Scientist: The starting design is a 69-residue minibinder against a DUF1934 family protein from Gemella, possibly just one domain of it.

Target: MNIKIITYVDNKKLLSEKYDGIYIECDKKYILEYTDKNKKKYKIVIDKNKDNVSIIKEGNSMDISGAKSLSVYGTDYGVINLETKLLNVEKLERNNFVRFEIIYKLYFSKFDSQENKLQILININS

Starting binder: DNSDALRQLGDVWSHWYPGVPVFSDNPLVKKVLRAFIRFLERQLKENEFTEENKRAIRSVIAEFKGRVQ

How does it sit?

Colleague: Its first helix crosses the target's strands, with binder Trp16 and Tyr17 against hydrophobic side chains and Asp11 paired with target Lys57. The second helix reaches target Leu14 and Phe108, while the first and third flank Tyr77 on a target loop. All structures and binding effects here are computed, not measured, and may be mistaken.

Scientist: Take the binder replacements histidine 15 to phenylalanine and asparagine 47 to glutamine. His15 rests on target Lys57, Asn60 and Tyr73; Asn47 hardly makes contact. Is affinity expected to increase?

Colleague: No change is expected. Phe15 spreads onto target Ile55 and Met62 but loses histidine's hydrogen bond to the Asn60 backbone, while Gln47 bonds to target Asn81. Gains and losses may cancel, and neither replacement is kept.

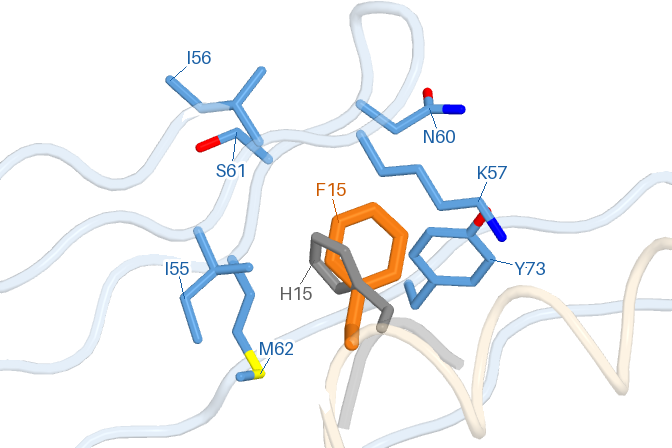
Histidine 15 to phenylalanine near target Lys57, Met62 and Tyr73, with the old side chain gray, the new one orange and target residues blue. Each close-up shows one of several predicted models, with close polar atoms joined by dashes; the text counts only contacts that most of the models share.

Scientist: Consider glutamine 8 to asparagine, histidine 15 to tyrosine and valine 20 to tryptophan. Besides His15's contacts, Gln8 hydrogen-bonds to target Asp76, and Val20 lies against target Thr7, Leu14 and Leu15. Would this variant bind less well?

Colleague: Yes, less well, by prediction. Asn8 keeps its bonds and Tyr15 reaches target Met62, but Trp20 only grazes target Leu15. It may be too bulky for valine's niche.

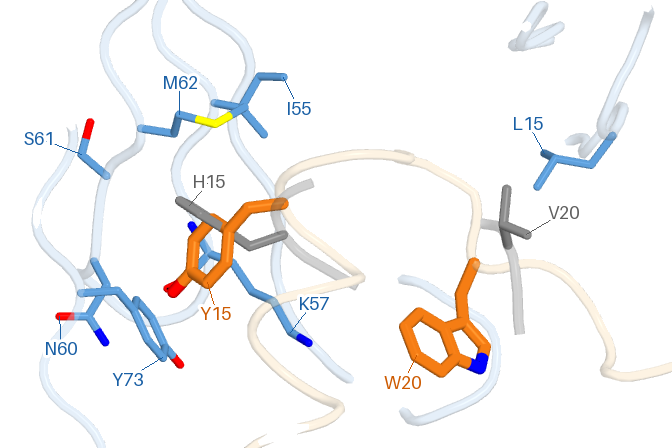
Histidine 15 to tyrosine and valine 20 to tryptophan, with target Leu15, Lys57 and Tyr73.

Scientist: Is aspartate 4 to leucine, with serine 14 to tyrosine and leucine 40 to glutamate, an upgrade? Asp4 bonds to target Tyr77, Ser14 to target Tyr42 and Lys57, and Leu40 brushes target Ile80.

Colleague: No, a large predicted downgrade, with no reliable binding arrangement. A charge at position 40 could disturb the binder's own packing, but no single replacement can be blamed.

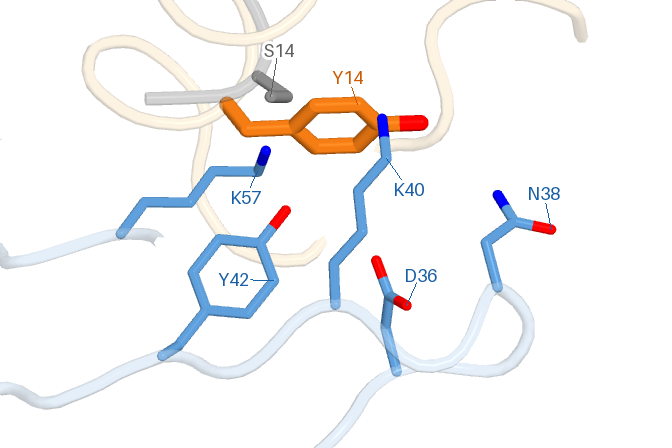
Serine 14 to tyrosine, with target Lys40, Tyr42 and Lys57.

Scientist: Binder Pro21 and Ala35 only skim target Leu15 and Gln114, respectively. True or false: proline 21 to tyrosine with alanine 35 to histidine would favor binding.

Colleague: False; predicted binding is unaffected. His35 bonds to target Asp112, and Tyr21 scarcely reaches target Asn38. An exposed hydrogen bond may offer little over bonding to water.

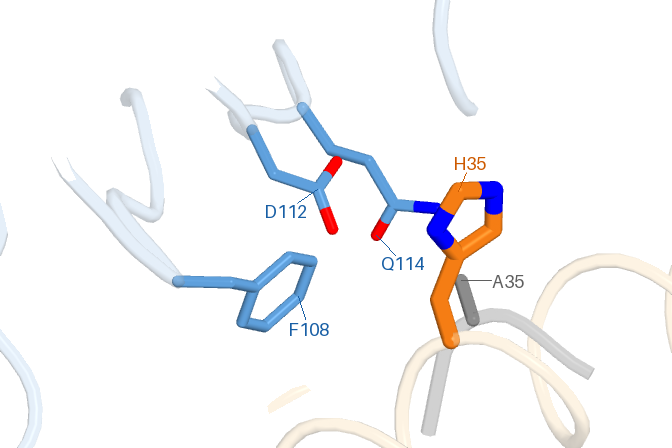
Alanine 35 to histidine, with target Phe108, Asp112 and Gln114.

Scientist: What about serine 14 to tyrosine, leucine 28 to methionine and alanine 35 to leucine? Ser14 has its hydrogen bonds, Leu28 leans on target Lys12, and Ala35 is peripheral. Is higher affinity expected?

Colleague: No; a decrease is expected. Met28 and Leu35 find no new partners. Tyr14 lies against target Tyr42 and Lys57 without bonding to either, suggesting that a small polar residue suits this spot better.

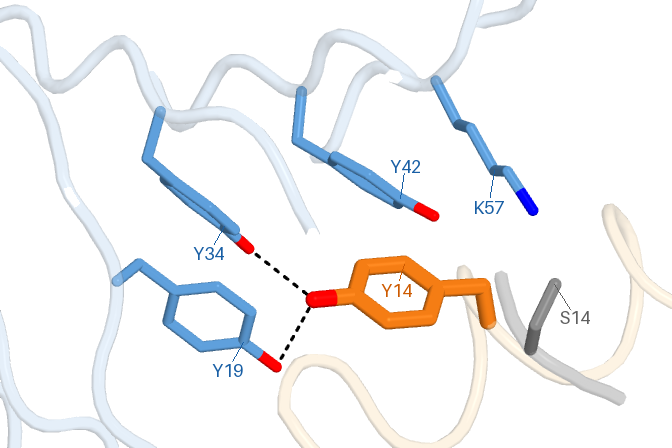
Serine 14 to tyrosine, with target Tyr34, Tyr42 and Lys57.

Scientist: Binder Tyr17 contacts target Val9 and Leu106 and bonds to Gln114; binder Gln43 bonds to the target's Asn81 backbone. Would tyrosine 17 to phenylalanine with glutamine 43 to phenylalanine bind less well?

Colleague: Yes, the prediction is weaker binding. Phe17 meets target Leu106 and Phe108, and Phe43 meets target Val79 and Ile80, but both hydrogen bonds disappear. The hydrophobic contact apparently fails to compensate.

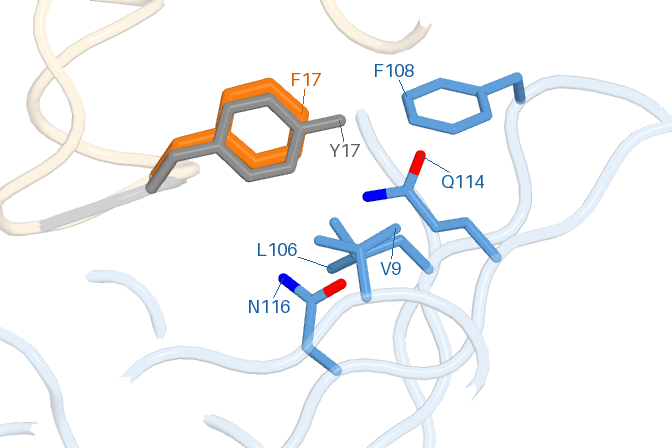
Tyrosine 17 to phenylalanine, with target Val9, Leu106 and Gln114.

Scientist: Are valine 20 to isoleucine and alanine 56 to glutamate an upgrade? Val20 sits by target Thr7, Leu14 and Leu15, and Ala56 against target Tyr77.

Colleague: No, more of a predicted sidegrade. Both keep the same partners, and isoleucine is probably similar enough to valine to fit. The starting sequence remains the working design.

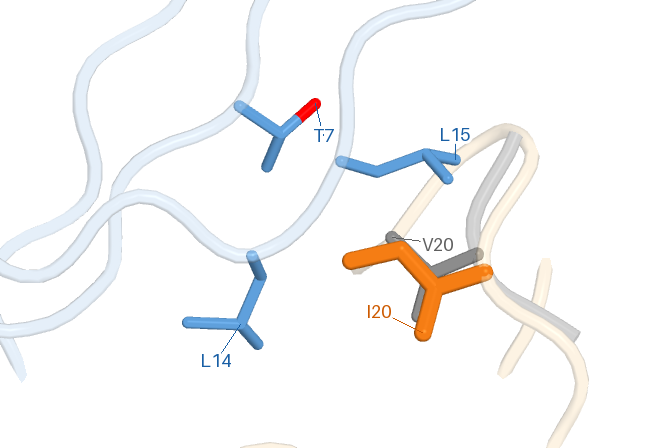
Valine 20 to isoleucine, with target Thr7, Leu14 and Leu15.

Scientist: Binder Trp16 touches target Leu82 and Phe108. Binder Pro18 touches target Tyr42 and Ile55, its backbone bonding to Thr7. True or false: tryptophan 16 to methionine with proline 18 to arginine would favor binding.

Colleague: True, as predicted, and both enter the working design. Met16 adds target Leu106 and a backbone bond to Asn116. Arg18 bonds to target Thr7 and lies along Tyr42 and Leu118. Flexible chains may follow this surface better than rings, though their contributions cannot be separated.

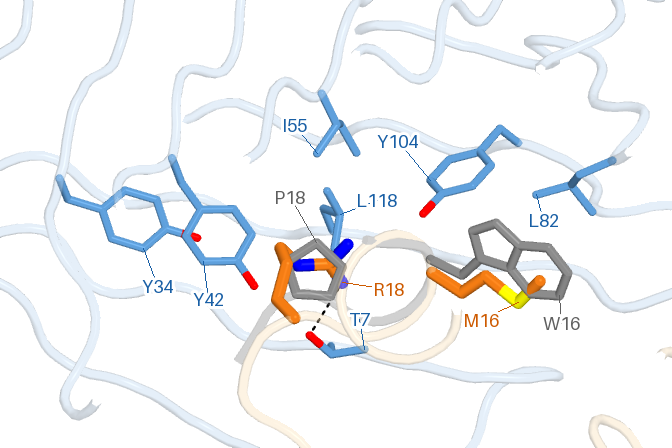
Tryptophan 16 to methionine and proline 18 to arginine, with target Thr7, Tyr42, Leu82 and Leu118.

Scientist: Are leucine 28 to lysine and asparagine 53 to phenylalanine expected to raise affinity? Leu28 touches target Lys12, and Asn53 bonds to the target's Tyr77 backbone.

Colleague: No; a drop is expected. Phe53 covers more of the target loop but loses that bond, and binder Ala5 and Gln8 lose contact with Tyr77. Crowding could be responsible, as could placing Lys28 beside the target's positive Lys12.

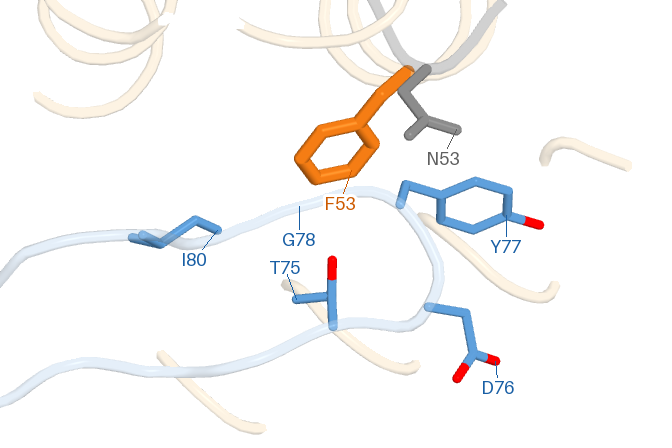
Asparagine 53 to phenylalanine, with target Thr75, Tyr77 and Gly78.

Scientist: Take alanine 5 to tyrosine, glutamine 8 to histidine and glutamine 43 to aspartate. The old residues hold target Tyr77, Asp76 and Asn81, respectively. Would this variant bind less well?

Colleague: Yes, far less well in the prediction, which finds no dependable placement. Disturbing these neighboring anchors together may undo the grip on the loop, but there are no contacts to confirm it.

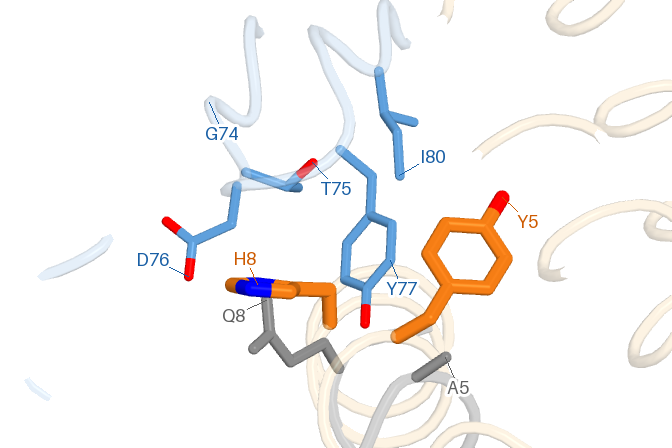
Glutamine 8 to histidine and alanine 5 to tyrosine, with target Asp76 and Tyr77.

Scientist: Is alanine 5 to lysine, with aspartate 11 to threonine and asparagine 53 to lysine, an upgrade? Ala5 and Asn53 flank target Tyr77, and Asp11 forms a salt bridge with target Lys57.

Colleague: No, a predicted downgrade. Both lysines still touch Tyr77, but position 53 loses its hydrogen bond. Thr11 bonds to target Glu58, probably a poor exchange for the salt bridge.

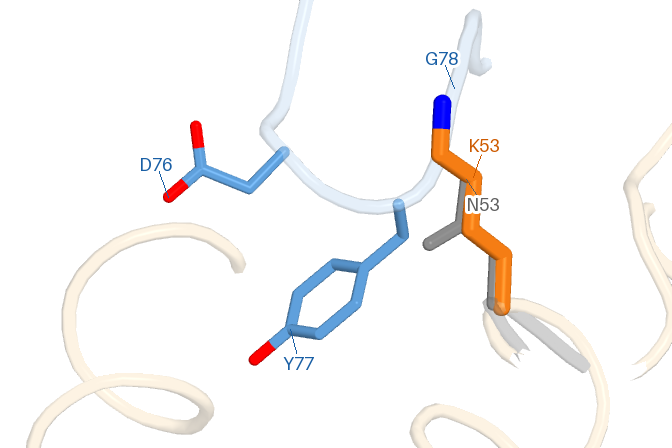
Asparagine 53 to lysine, with target Asp76, Tyr77 and Gly78.

Scientist: Binder Tyr17 contacts target Val9, Leu106 and Gln114, and binder Gly19 bonds through its backbone to target Glu17. True or false: tyrosine 17 to glutamine with glycine 19 to leucine would favor binding.

Colleague: False; it is predicted to disfavor binding. Gln17 keeps the bond to Gln114 but loses the hydrophobic contacts. Leu19 trades its backbone bond for target Leu14 and Leu15. Given the earlier phenylalanine variant, position 17 may need both ring and hydroxyl.

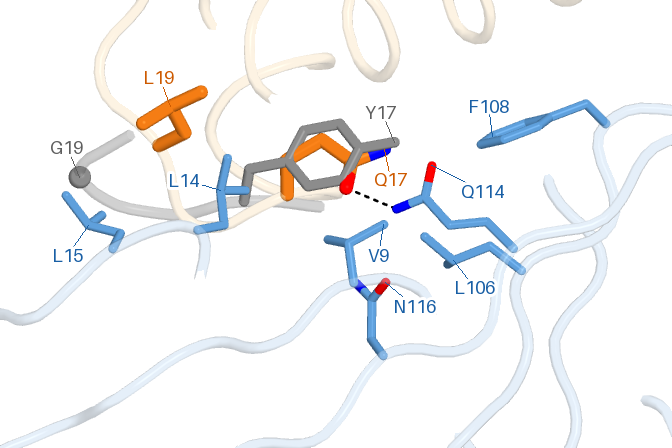
Tyrosine 17 to glutamine and glycine 19 to leucine, with target Val9, Leu14, Leu106 and Gln114.

Scientist: Consider serine 3 to alanine, histidine 15 to phenylalanine and leucine 28 to alanine. Ser3 has no lasting contact, His15 bonds to the target backbone at Lys57 and Asn60, and Leu28 touches target Lys12. Is an affinity increase expected?

Colleague: Yes, an increase is expected, and all three join the working design. Phe15 gives up those bonds but extends to target Ser61, Met62 and Leu82. Ala28 still touches Lys12, and Ala3 stays off the interface. Phe15 brought no predicted gain earlier, so it may depend on Met16 and Arg18, or the alanines may help by stabilizing their helices.

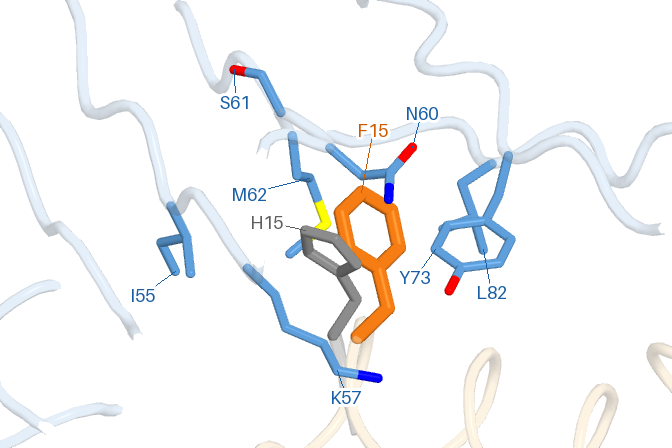
Histidine 15 to phenylalanine, with target Met62, Tyr73 and Leu82.

Scientist: Would aspartate 1 to methionine with phenylalanine 15 to tryptophan bind less well? Asp1's backbone bonds to target Tyr77, and Phe15 sits among target Lys57, Met62, Tyr73 and Leu82.

Colleague: No, it is predicted to bind better, and becomes the working design. Met1 makes no stable contact, though binder Asn2 now bonds to Tyr77. Trp15 adds target Ser71 and Val72 and restores the bond to the Asn60 backbone. It plausibly combines broad packing with a hydrogen-bond donor, although it is not tested alone.

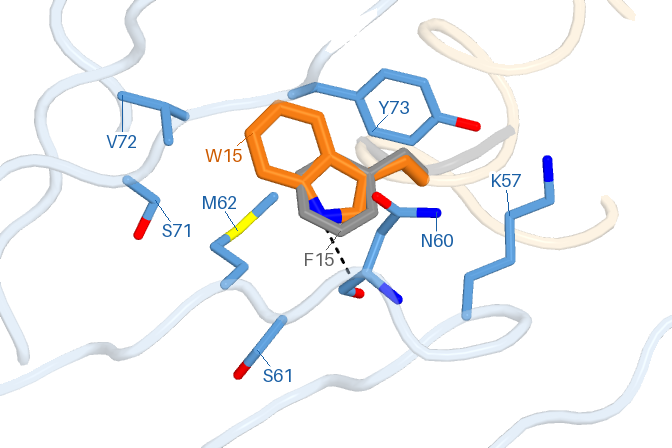
Phenylalanine 15 to tryptophan, with target Asn60, Ser71, Val72 and Tyr73.

Scientist: Binder Asp11 now pairs with target Lys40 and Lys57, and binder Phe49 rests on target Tyr77 and Gly78. Is aspartate 11 to glutamine with phenylalanine 49 to isoleucine an upgrade?

Colleague: No, a severe predicted downgrade. Both new residues hardly reach the target. Neutral glutamine cannot form salt bridges, and isoleucine lacks the ring's reach, so either loss could matter.

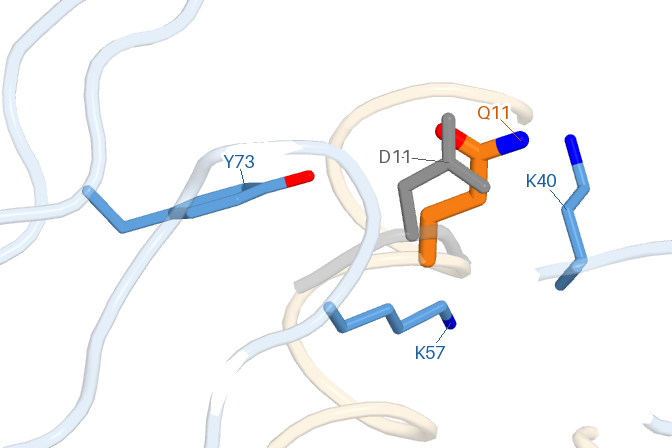
Aspartate 11 to glutamine, with target Lys40, Lys57 and Tyr73.

Scientist: Binder Asn2 bonds to target Tyr77, and binder Gln8 to both the side chain and backbone of target Asp76. True or false: asparagine 2 to glutamate with glutamine 8 to isoleucine would favor binding.

Colleague: False; weaker binding is predicted. Glu2 loses contact, and Ile8 touches target Thr75 and Tyr77 but cannot supply glutamine's hydrogen bonds. This loop seems to need polar partners.

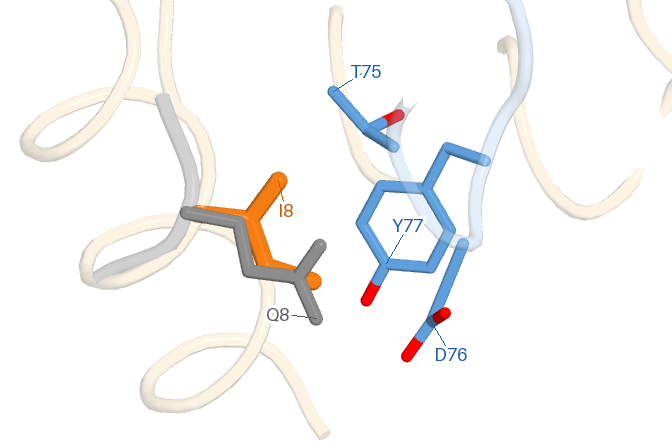
Glutamine 8 to isoleucine, with target Thr75, Asp76 and Tyr77.

Scientist: Which design comes out best overall?

Colleague: The one carrying Met1, Ala3, Trp15, Met16, Arg18 and Ala28. It has a confidently modelled interface and is predicted to bind far better than the starting design.

Its sequence: MNADALRQLGDVWSWMYRGVPVFSDNPAVKKVLRAFIRFLERQLKENEFTEENKRAIRSVIAEFKGRVQ

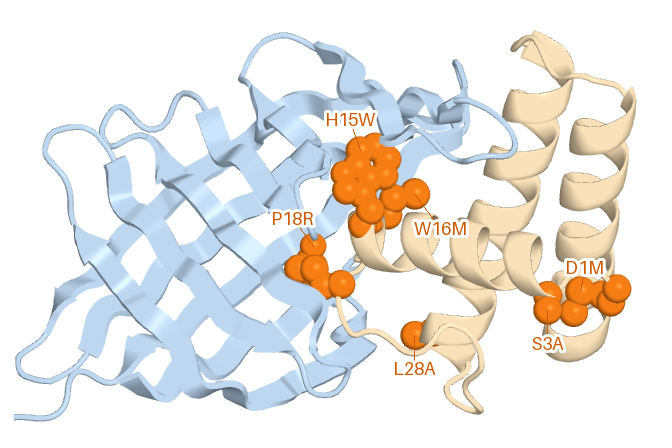
The whole final complex, with the target pale blue, the binder pale orange and side chains that differ from the start as orange spheres.

Scientist: So what does this target want from a binder?

Colleague: Replacements come in groups, so individual preferences are inferences. Over the target's strands, the predictions favor tryptophan at binder position 15, flexible hydrophobic methionine at 16, tyrosine at 17, arginine at 18, and valine or isoleucine at 20. They favor a negative charge at binder position 11, facing the target's lysines, and small, polar serine at 14. Around the target's Asp76 and Tyr77 loop and nearby Asn81, they favor hydrogen-bonding amides at binder positions 8, 43 and 53, alanine at 5 and an aromatic ring at 49. They disfavor bulky rings at 14 and 20, crowding that loop, neutralizing position 11, and trading the loop's hydrogen bonds for hydrophobic contact alone.